Student: The target is the crAss001_48 related protein from Tenacibaculum piscium: MNELRTKLITEANELNEKIDKLATFMDTDAFYEIDPLQSMLLGIQLNSMLSYYKTLETRVELMDVR

The starting antibody Fv, numbered sequentially along each chain, is: VH: EVQLQQSGVELVRAGSSVKMSCKASGYTFTDYYMNWVKQRPGQGLEWIGYNYPADGDTAYNEKFKGKTTLTVDKSSSTAYMQLRSLTSEDSAVYFCARATPLPLLRGMNYWGQGTTLTVSS VL: DIQMTQIPSSLSASLGDRVSISCRASQDISHYLNWYQQKPDGTIKLLIYFKSVLQSGVPSRFSGSGSGTDYSLTISNLEQEDIATYFCQQNYNYPWTFGGGTKLEIK

Here is the predicted structure of the unmutated complex.
């Protein structure tokens, strides 16, 4: 259980770094100059990553409920 | 269920100190950041700082350095905030609020009921 | 410090309405924007974090949007229980700072 909790937190932190990089890029002028289909798919990708992050967060919180 | 139970109303004289508490239950106290927030009537919310009970990492809003000390007692799952050299500017409601161990993407997800402090001259 | 400007300071609306609250940061905060609800009894809860992610248990009629310096909270199908004061908060840089609040009343 503690080993799994550590793995989930590590995974969430790594995902957080990727979310931060993508969100930062999506706030730049360069993002609005790429292929429109790619920009749409990056938005969908960000939403998928946020859902995954929320799931990891919930799994950790459930392990911490007494 | 996660609960943060704060200590009761404080009426104190100017120039004195006060120490208020926030008792956590329903979760693993040491694995979550504990934040403190001040709310004066008509002035909204001000972040005071946090303590991370697992390792004692503590950060303060510069505005509150020298005024406040944030501590925890792991054995009782209780966070404390001490305010010193009290003035009328310190009269406010003070909240404790838990943040997850993943602080960059999440806000303060559980809040205590608040402790009202009134400072008299 | 990052200043958070919240507009309007108060708002009156009818049940079933759609309302929006604006929050502007003094610099780019890259989606690190949270929304809180404070009920009339003083209790506070997190509604939304990272601009648009709903906290568990928050109804889907709440939504967040924005980018850079400009963010908003939208409440659709306004209900009686939504009477509250709403605060935005940035957690991009220390110190973490809040908007001035928006008091929502149902007429």
């Amino acid at each position: 259980m503690n080993e799994l909790r550590t793995k989930l937190i590590t995974e969430a932190n790594e995902l957080n770094e990727k979310i931060d990089k993508l969100a930062t890029f999506m706030d730049t002028d360069a993002f609005y100059e790429i292929d429109p289909l790619q920009s749409m798919l990056l938005g969908i990708q960000l939403n998928s990553m946020l859902s995954y992050y929320k799931t990891l967060e919930t799994r950790v919180e459930l392990m911490d409920v007494r | 269920e996660v609960q943060l139970q704060q200590s009761g109303v404080e009426l104190v004289r100017a120039g004195s100190s006060v120490k208020m508490s926030c008792k956590a239950s329903g979760y693993t106290f040491t694995d979550y950041y504990m934040n403190w927030v001040k709310q004066r009537p008509g002035q909204g919310l001000e972040w005071i700082g946090y303590n991370y009970p697992a390792d004692g990492d503590t950060a303060y809003n510069e505005k509150f350095k020298g005024k406040t000390t944030l501590t925890v007692d792991k054995s009782s799952s209780t966070a404390y905030m001490q305010l010193r050299s009290l003035t009328s500017e310190d009269s406010a409601v003070y909240f404790c609020a838990r943040a997850t161990p993943l602080p960059l993407l999440r806000g303060m997800n559980y809040w205590g009921q608040g402790t009202t402090l009134t400072v008299s001259s | 410090d990052i200043q958070m400007t919240q507009i309007p300071s108060s708002l009156s609306a009818s049940l079933g309405d759609r309302v929006s609250i604006s929050c502007r940061a003094s610099q780019d905060i890259s989606h690190y924007l949270n929304w809180y609800q404070q009920k009339p009894d003083g209790t506070i809860k997190l509604l939304i974090y990272f601009k648009s992610v709903l906290q568990s248990g928050v109804p889907s009629r709440f939504s967040g949007s924005g980018s850079g310096t400009d963010y908003s909270l939208t409440i659709s199908n306004l209900e009686q229980e939504d009477i509250a004061t709403y605060f935005c908060q940035q957690n991009y840089n220390y110190p973490w700072t809040f908007g001035g609040g928006t008091k929502l009343e149902i007429k």

Tutor: Every structure and binding effect here is a computer prediction, not a measurement.

Student: What do heavy Leu102→Pro and Leu104→Tyr do to the strength of the complex?

Tutor: They are predicted to weaken it, so the starting design remains the parent sequence. In CDR-H3, heavy Leu102 rests against target Ile9, Ala12 and Tyr53, and heavy Leu104 against target Asn16. Proline could distort the loop and cover less of that hydrophobic patch, but the variant cannot be placed reliably, and either substitution could be responsible.

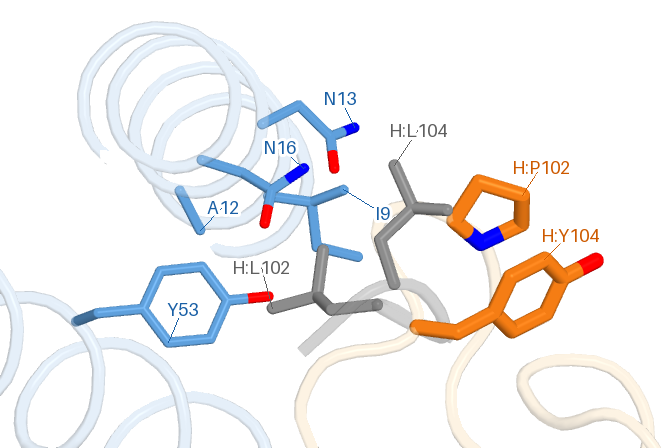
Heavy Leu102→Pro and Leu104→Tyr are overlaid on the parent pose, with old side chains gray, new ones orange, and target Ile9, Ala12, Asn16 and Tyr53 blue. Throughout, dashed lines are the polar contacts of just the one model drawn; the text counts only contacts that most of the models share.

Student: How's binding affected by heavy Tyr32→Leu and Arg98→Gln with light Ser30→Gly and Phe50→Ala?

Tutor: Negatively, in the prediction, so they are dropped. In the parent, heavy Tyr32 hydrogen-bonds to target Asp64, heavy Arg98 forms a salt bridge with target Glu61, light Phe50 covers target Ile19 and Leu50, and light Ser30 grazes target Asp27. The new contacts are uncertain, but the hydroxyl, charge and ring behind those main interactions are gone.

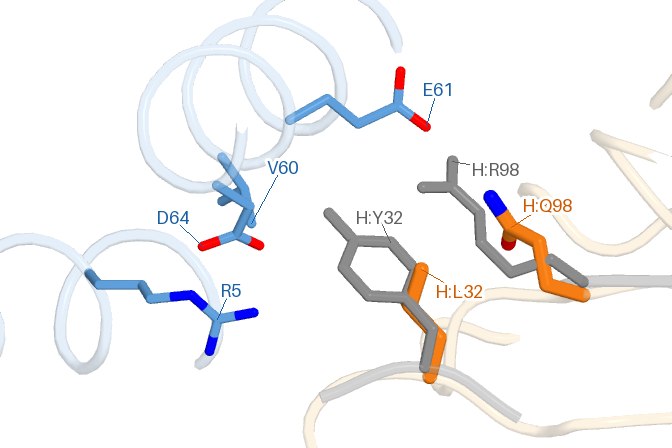
Heavy Tyr32→Leu and Arg98→Gln are overlaid on the parent pose near target Glu61 and Asp64.

Student: Predict the outcome of heavy Asp31→Ser and light Phe50→Ser on complex formation.

Tutor: It is predicted to be disfavoured, and the parent sequence stays. Serine lacks both the charge that pairs heavy Asp31 with target Arg5 and the hydrophobic bulk of light Phe50. Either loss may matter, though there is no dependable pose to consult.

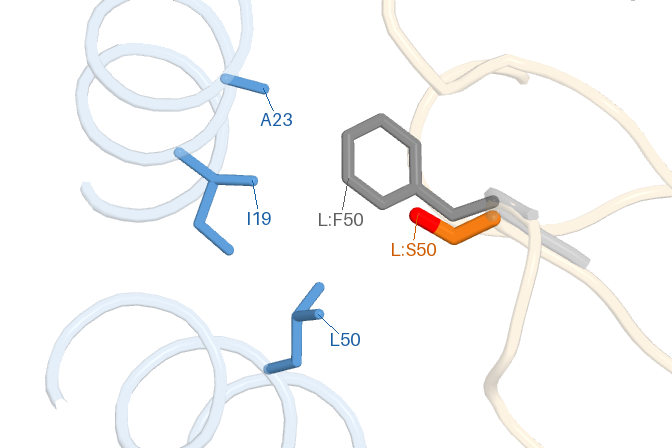
Light Phe50→Ser is overlaid on the parent pose beside target Ile19, Ala23 and Leu50.

Student: Quick check on heavy Leu102→Phe and light Ser30→Thr: gain, loss, or wash?

Tutor: A predicted gain, and both enter the parent sequence. Heavy Phe102 keeps leucine's contacts and also reaches target Leu56, Glu57 and Val60, suggesting that the ring fills this helical surface more fully. Light Thr30 settles against target Thr24 and may contribute too. Heavy Asn109 loses its hydrogen bond to target Glu61.

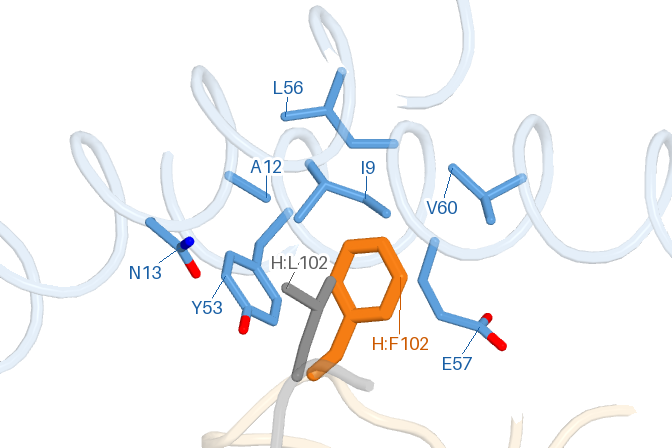
Heavy Leu102→Phe is shown among target Ile9, Ala12, Tyr53, Leu56, Glu57 and Val60.

Student: What happens to binding when the binder carries light Tyr32→Phe and Leu54→Arg?

Tutor: Predicted binding deteriorates, so neither is kept. Light Tyr32, in CDR-L1, hydrogen-bonds to target Asp20, and phenylalanine has no hydroxyl for that. Light Leu54 bonds through its backbone to target Lys54, which an arginine might repel. Both ideas are inferences, since the variant's placement is unresolved.

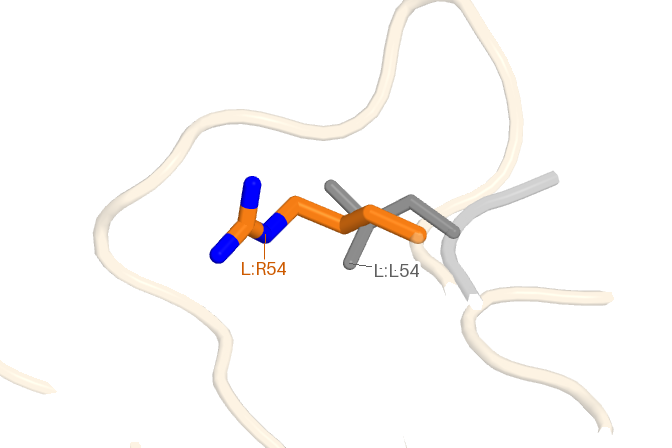
Light Leu54→Arg is overlaid on the parent pose, with no target residue close enough to draw.

Student: What do heavy Phe102→Ala and light Phe50→Leu do to the strength of the complex?

Tutor: They weaken it greatly in the prediction and are discarded. No trustworthy pose emerges, but alanine can hardly span the patch from target Ile9 to Val60, and leucine may cover target Ile19 and Leu50 less well than a flat ring.

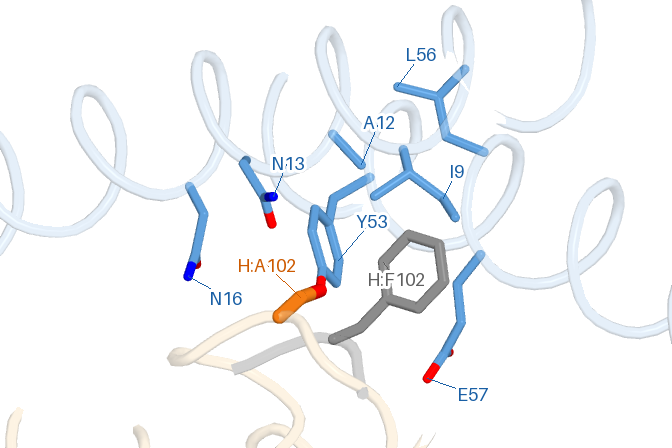
Heavy Phe102→Ala is shown with target Ile9, Ala12, Tyr53 and Leu56.

Student: How's binding affected by light Tyr32→Arg and Leu54→Trp?

Tutor: Negatively, as modelled, so the parent sequence stands. Light Arg32 replaces the hydrogen bond to target Asp20 with a salt bridge. However, light Trp54 loses the backbone bond to target Lys54, and light His31 loses its hydrogen bond to target Asp27. The new charge pair apparently fails to offset the accompanying changes.

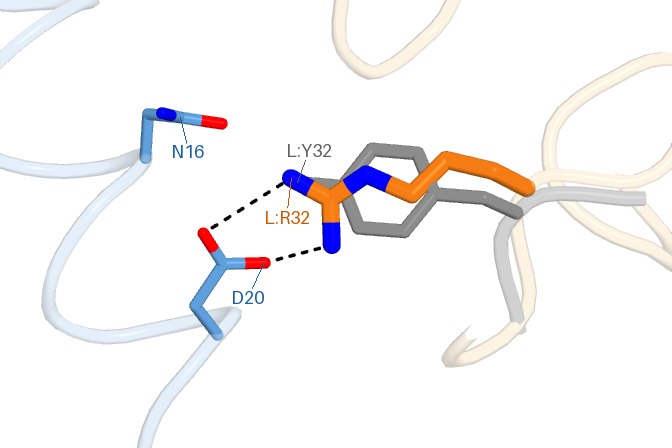
Light Tyr32→Arg is shown beside target Asn16 and Asp20.

Student: Predict how heavy Phe102→Glu, Leu104→Trp and Leu105→Lys with light Thr30→Tyr affect complex formation.

Tutor: It is predicted to be strongly disfavoured, and none is retained. The pose is uncertain, but charges replace heavy Phe102 and Leu105, hydrophobic residues lying against target Tyr53, and burying them is probably costly. Light Thr30's fit against target Thr24 may also suffer. Heavy Leu104 has no stable contact in this parent.

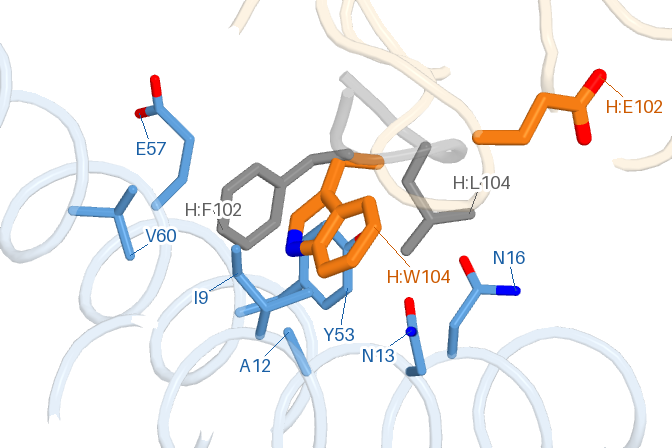
Heavy Phe102→Glu and Leu104→Trp are overlaid on the parent pose near target Ile9, Asn16, Tyr53 and Glu57.

Student: Heavy Tyr27→His, Arg98→Gly and Pro103→Asn with light Phe50→Leu: gain, loss, or wash?

Tutor: A large predicted loss, leaving the parent sequence unchanged. This step removes the arginine paired with target Glu61, the proline against target Asn16 and the ring over target Ile19 and Leu50. Heavy Tyr27 only skims target Asp64 and Arg66. The variant has no reliable pose, and the causes cannot be separated.

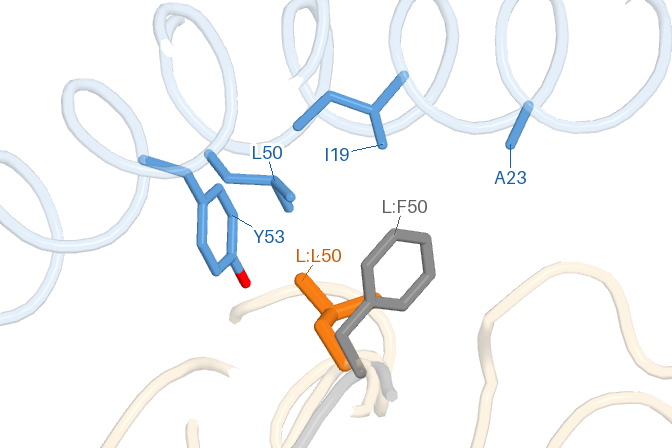
Light Phe50→Leu is shown with target Ile19, Ala23, Leu50 and Tyr53.

Student: What happens to binding with light Asp28→Lys and Gln55→Glu?

Tutor: Predicted binding improves, and both are carried forward. Light Asp28 sits near the similarly charged target Asp27, whereas lysine hydrogen-bonds to that residue's backbone. Light Gln55 has no lasting contact in the parent, whereas glutamate forms a salt bridge with target Lys54. Better charge matching plausibly explains the gain, and light Thr30 also picks up target Ala23.

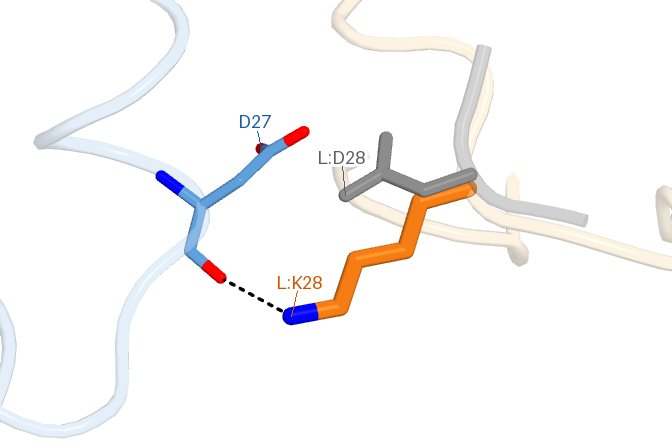
Light Asp28→Lys is shown beside target Asp27.

Student: What do heavy Pro103→Arg and light Tyr49→Ile do to the strength of the complex?

Tutor: They are predicted to strengthen it greatly, and both join the parent sequence. Heavy Pro103 leans on target Asn16; arginine instead lies against target Asn13, bonds to it through the loop backbone and forms a salt bridge with target Glu17. Light framework position 49 stays at the fringe near target Lys54, while light Phe50 gains target Ala23 and CDR-L1 contacts shift. Arginine looks the likelier contributor, but this step does not isolate it.

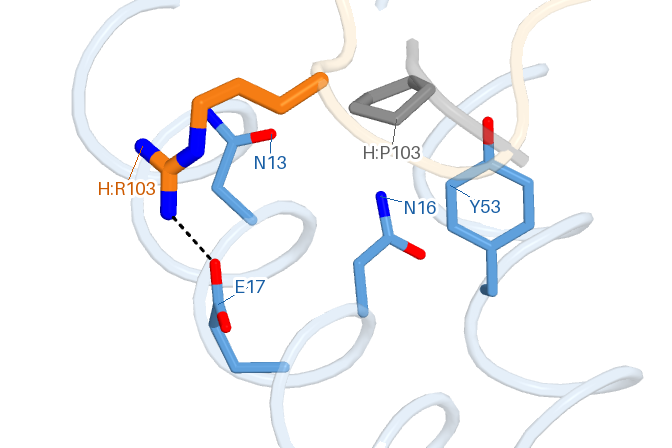
Heavy Pro103→Arg is shown with target Asn13, Asn16, Glu17 and Tyr53.

Student: How's binding affected by heavy Thr100→Met, Leu105→Ile and Arg106→Gly with light Trp96→Tyr?

Tutor: Positively, by the prediction, so this becomes the parent sequence. Heavy Met100 keeps threonine's contact with target Glu57 and extends to Glu61. Heavy Ile105 preserves leucine's contacts with target Asn16 and Tyr53 and adds Ile19. Fuller packing may explain the gain. Heavy position 106 and light position 96 make no persistent contact before or after, so their roles are unclear.

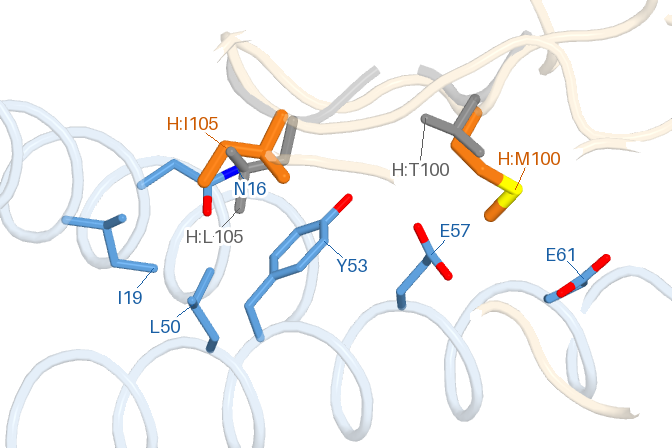
Heavy Thr100→Met and Leu105→Ile are shown with target Asn16, Ile19, Tyr53, Glu57 and Glu61.

Student: Predict the outcome of heavy Ile105→Leu and Asn109→Asp on complex formation.

Tutor: It is predicted to be strongly disfavoured, so both are dropped. Returning to leucine gives up target Ile19. Heavy Asn109 only brushes target Glu61, but aspartate places a like charge beside it. Lost packing and repulsion may both count, and heavy Gly26 also loses a backbone hydrogen bond with target Arg66.

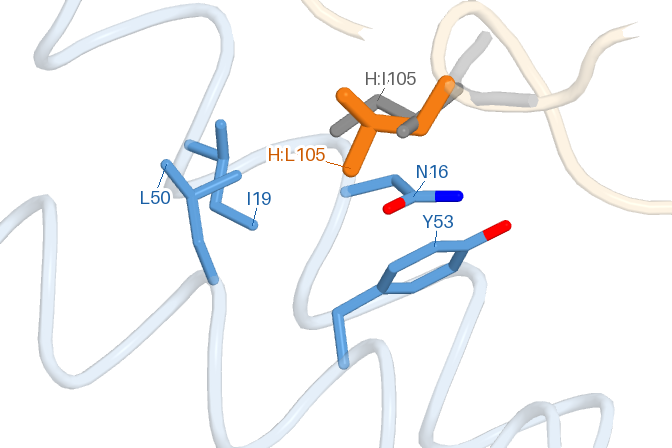
Heavy Ile105→Leu is shown among target Asn16, Ile19, Leu50 and Tyr53.

Student: Quick check on heavy Gly26→Arg, Tyr27→Lys and Tyr110→Asp with light Tyr32→Leu: gain, loss, or wash?

Tutor: A large computed loss, and the parent sequence stays. The backbone hydrogen bonds between CDR-H1 and target Asp64 and Arg66 disappear, as does heavy Arg98's salt bridge. Light Leu32 cannot replace tyrosine's bond to target Asp20. These polar losses probably matter more than the faint contacts lost at heavy positions 27 and 110.

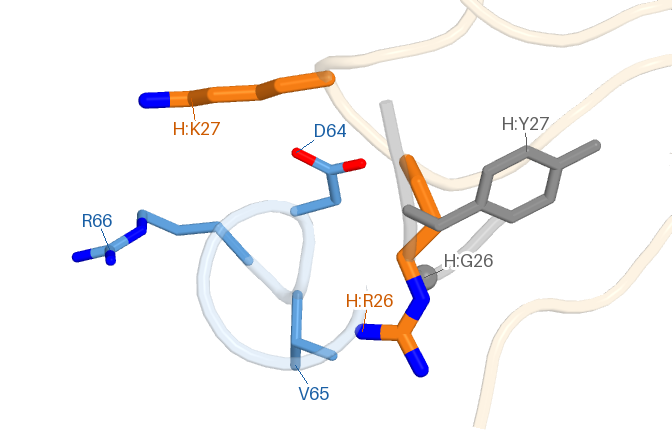
Heavy Gly26→Arg and Tyr27→Lys are shown near target Asp64, Val65 and Arg66.

Student: What happens to binding with heavy Ile105→Phe and light Phe50→Ser?

Tutor: Modelled binding deteriorates sharply, so neither is kept. Light Phe50 covers target Ile19, Ala23 and Leu50, while serine scarcely reaches the last of these. Heavy Phe105 retains isoleucine's packing partners but loses its backbone bond to target Tyr53, and heavy Arg103 loses its backbone bonds to target Asn13 and Asn16. The bulkier ring may displace CDR-H3.

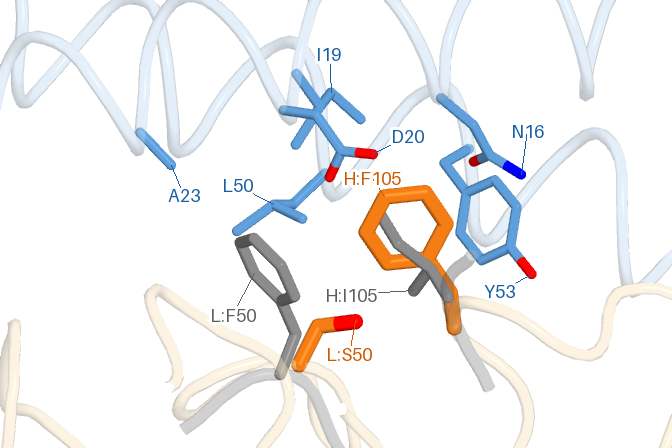
Heavy Ile105→Phe and light Phe50→Ser are shown with target Asn16, Ile19, Ala23, Leu50 and Tyr53.

Student: What do heavy Asp31→Ile and Leu104→Tyr with light Ile49→Glu and Leu54→Trp do to the complex?

Tutor: They are predicted to weaken it greatly and are discarded. Heavy Ile31 still touches target Arg5 but forfeits the salt bridge, and CDR-H1 loses backbone bonds. Light Glu49 pairs with target Lys54 yet sits near target Glu57's like charge. Heavy Tyr104 adds target Asp20 to leucine's contacts, and light position 54 remains marginal. The additions seem outweighed by the disruption.

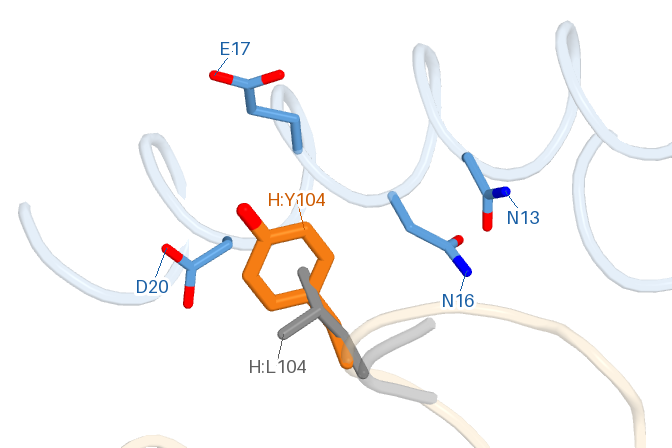
Heavy Leu104→Tyr is shown beside target Asn13, Asn16, Glu17 and Asp20.

Student: How's binding affected by heavy Gly26→Leu, Thr28→Ser and Pro101→Gly with light Leu54→Phe?

Tutor: Very negatively, in the prediction, so none is adopted. Heavy Gly26 and Thr28 hydrogen-bond to the target's tail at Asp64 and Arg66, while their replacements make only glancing contact. Heavy Gly101 loses proline's slight touch on target Arg5 and Ile9 and may loosen CDR-H3. Light position 54 still only skims target Lys54. Releasing the tail is a plausible cause.

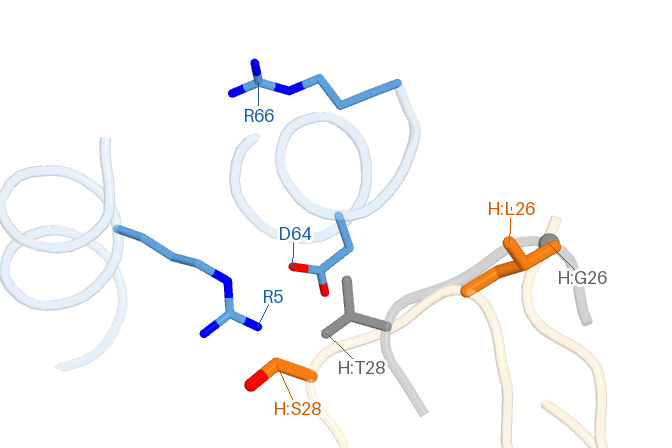
Heavy Gly26→Leu and Thr28→Ser are shown with target Arg5, Asp64 and Arg66.

Student: Which design is best overall?

Tutor: The one carrying heavy Thr100→Met, Leu102→Phe, Pro103→Arg, Leu105→Ile and Arg106→Gly, with light Asp28→Lys, Ser30→Thr, Tyr49→Ile, Gln55→Glu and Trp96→Tyr. It is predicted to bind far better than the start, with a confidently modelled interface.

Its sequence is: VH: EVQLQQSGVELVRAGSSVKMSCKASGYTFTDYYMNWVKQRPGQGLEWIGYNYPADGDTAYNEKFKGKTTLTVDKSSSTAYMQLRSLTSEDSAVYFCARAMPFRLIGGMNYWGQGTTLTVSS VL: DIQMTQIPSSLSASLGDRVSISCRASQKITHYLNWYQQKPDGTIKLLIIFKSVLESGVPSRFSGSGSGTDYSLTISNLEQEDIATYFCQQNYNYPYTFGGGTKLEIK

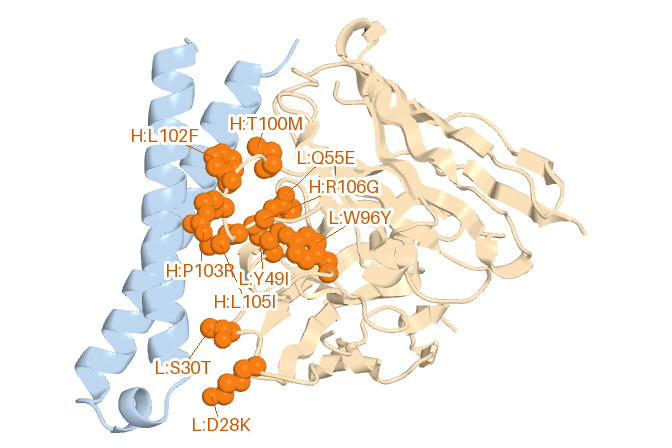
The whole final complex shows the target in pale blue and the binder in pale orange, with side chains that differ from the start as orange spheres.

Student: What does this target want from a binder?

Tutor: The substitutions come in groups, so individual preferences are inferred. The predictions favour a hydrophobic centre: phenylalanine at heavy 102 against target Ile9, Ala12, Tyr53 and Val60, isoleucine at heavy 105 reaching target Ile19, and phenylalanine at light 50 over target Ile19, Ala23 and Leu50. Heavy Met100 and light Thr30 extend that packing.

Around it, they favour complementary charges: heavy Asp31, Arg98 and Arg103 facing target Arg5, Glu61 and Glu17 respectively, light Glu55 facing target Lys54, and light Lys28 near target Asp27. They also favour keeping light Tyr32's hydrogen bond to target Asp20, and heavy Gly26, Thr28 and Tyr32 along the target's tail.

They disfavour designs that shrink either central phenylalanine, put charges at heavy 102 and 105, place an acid beside target Glu61, or gain a salt bridge while disrupting the bonds to the tail.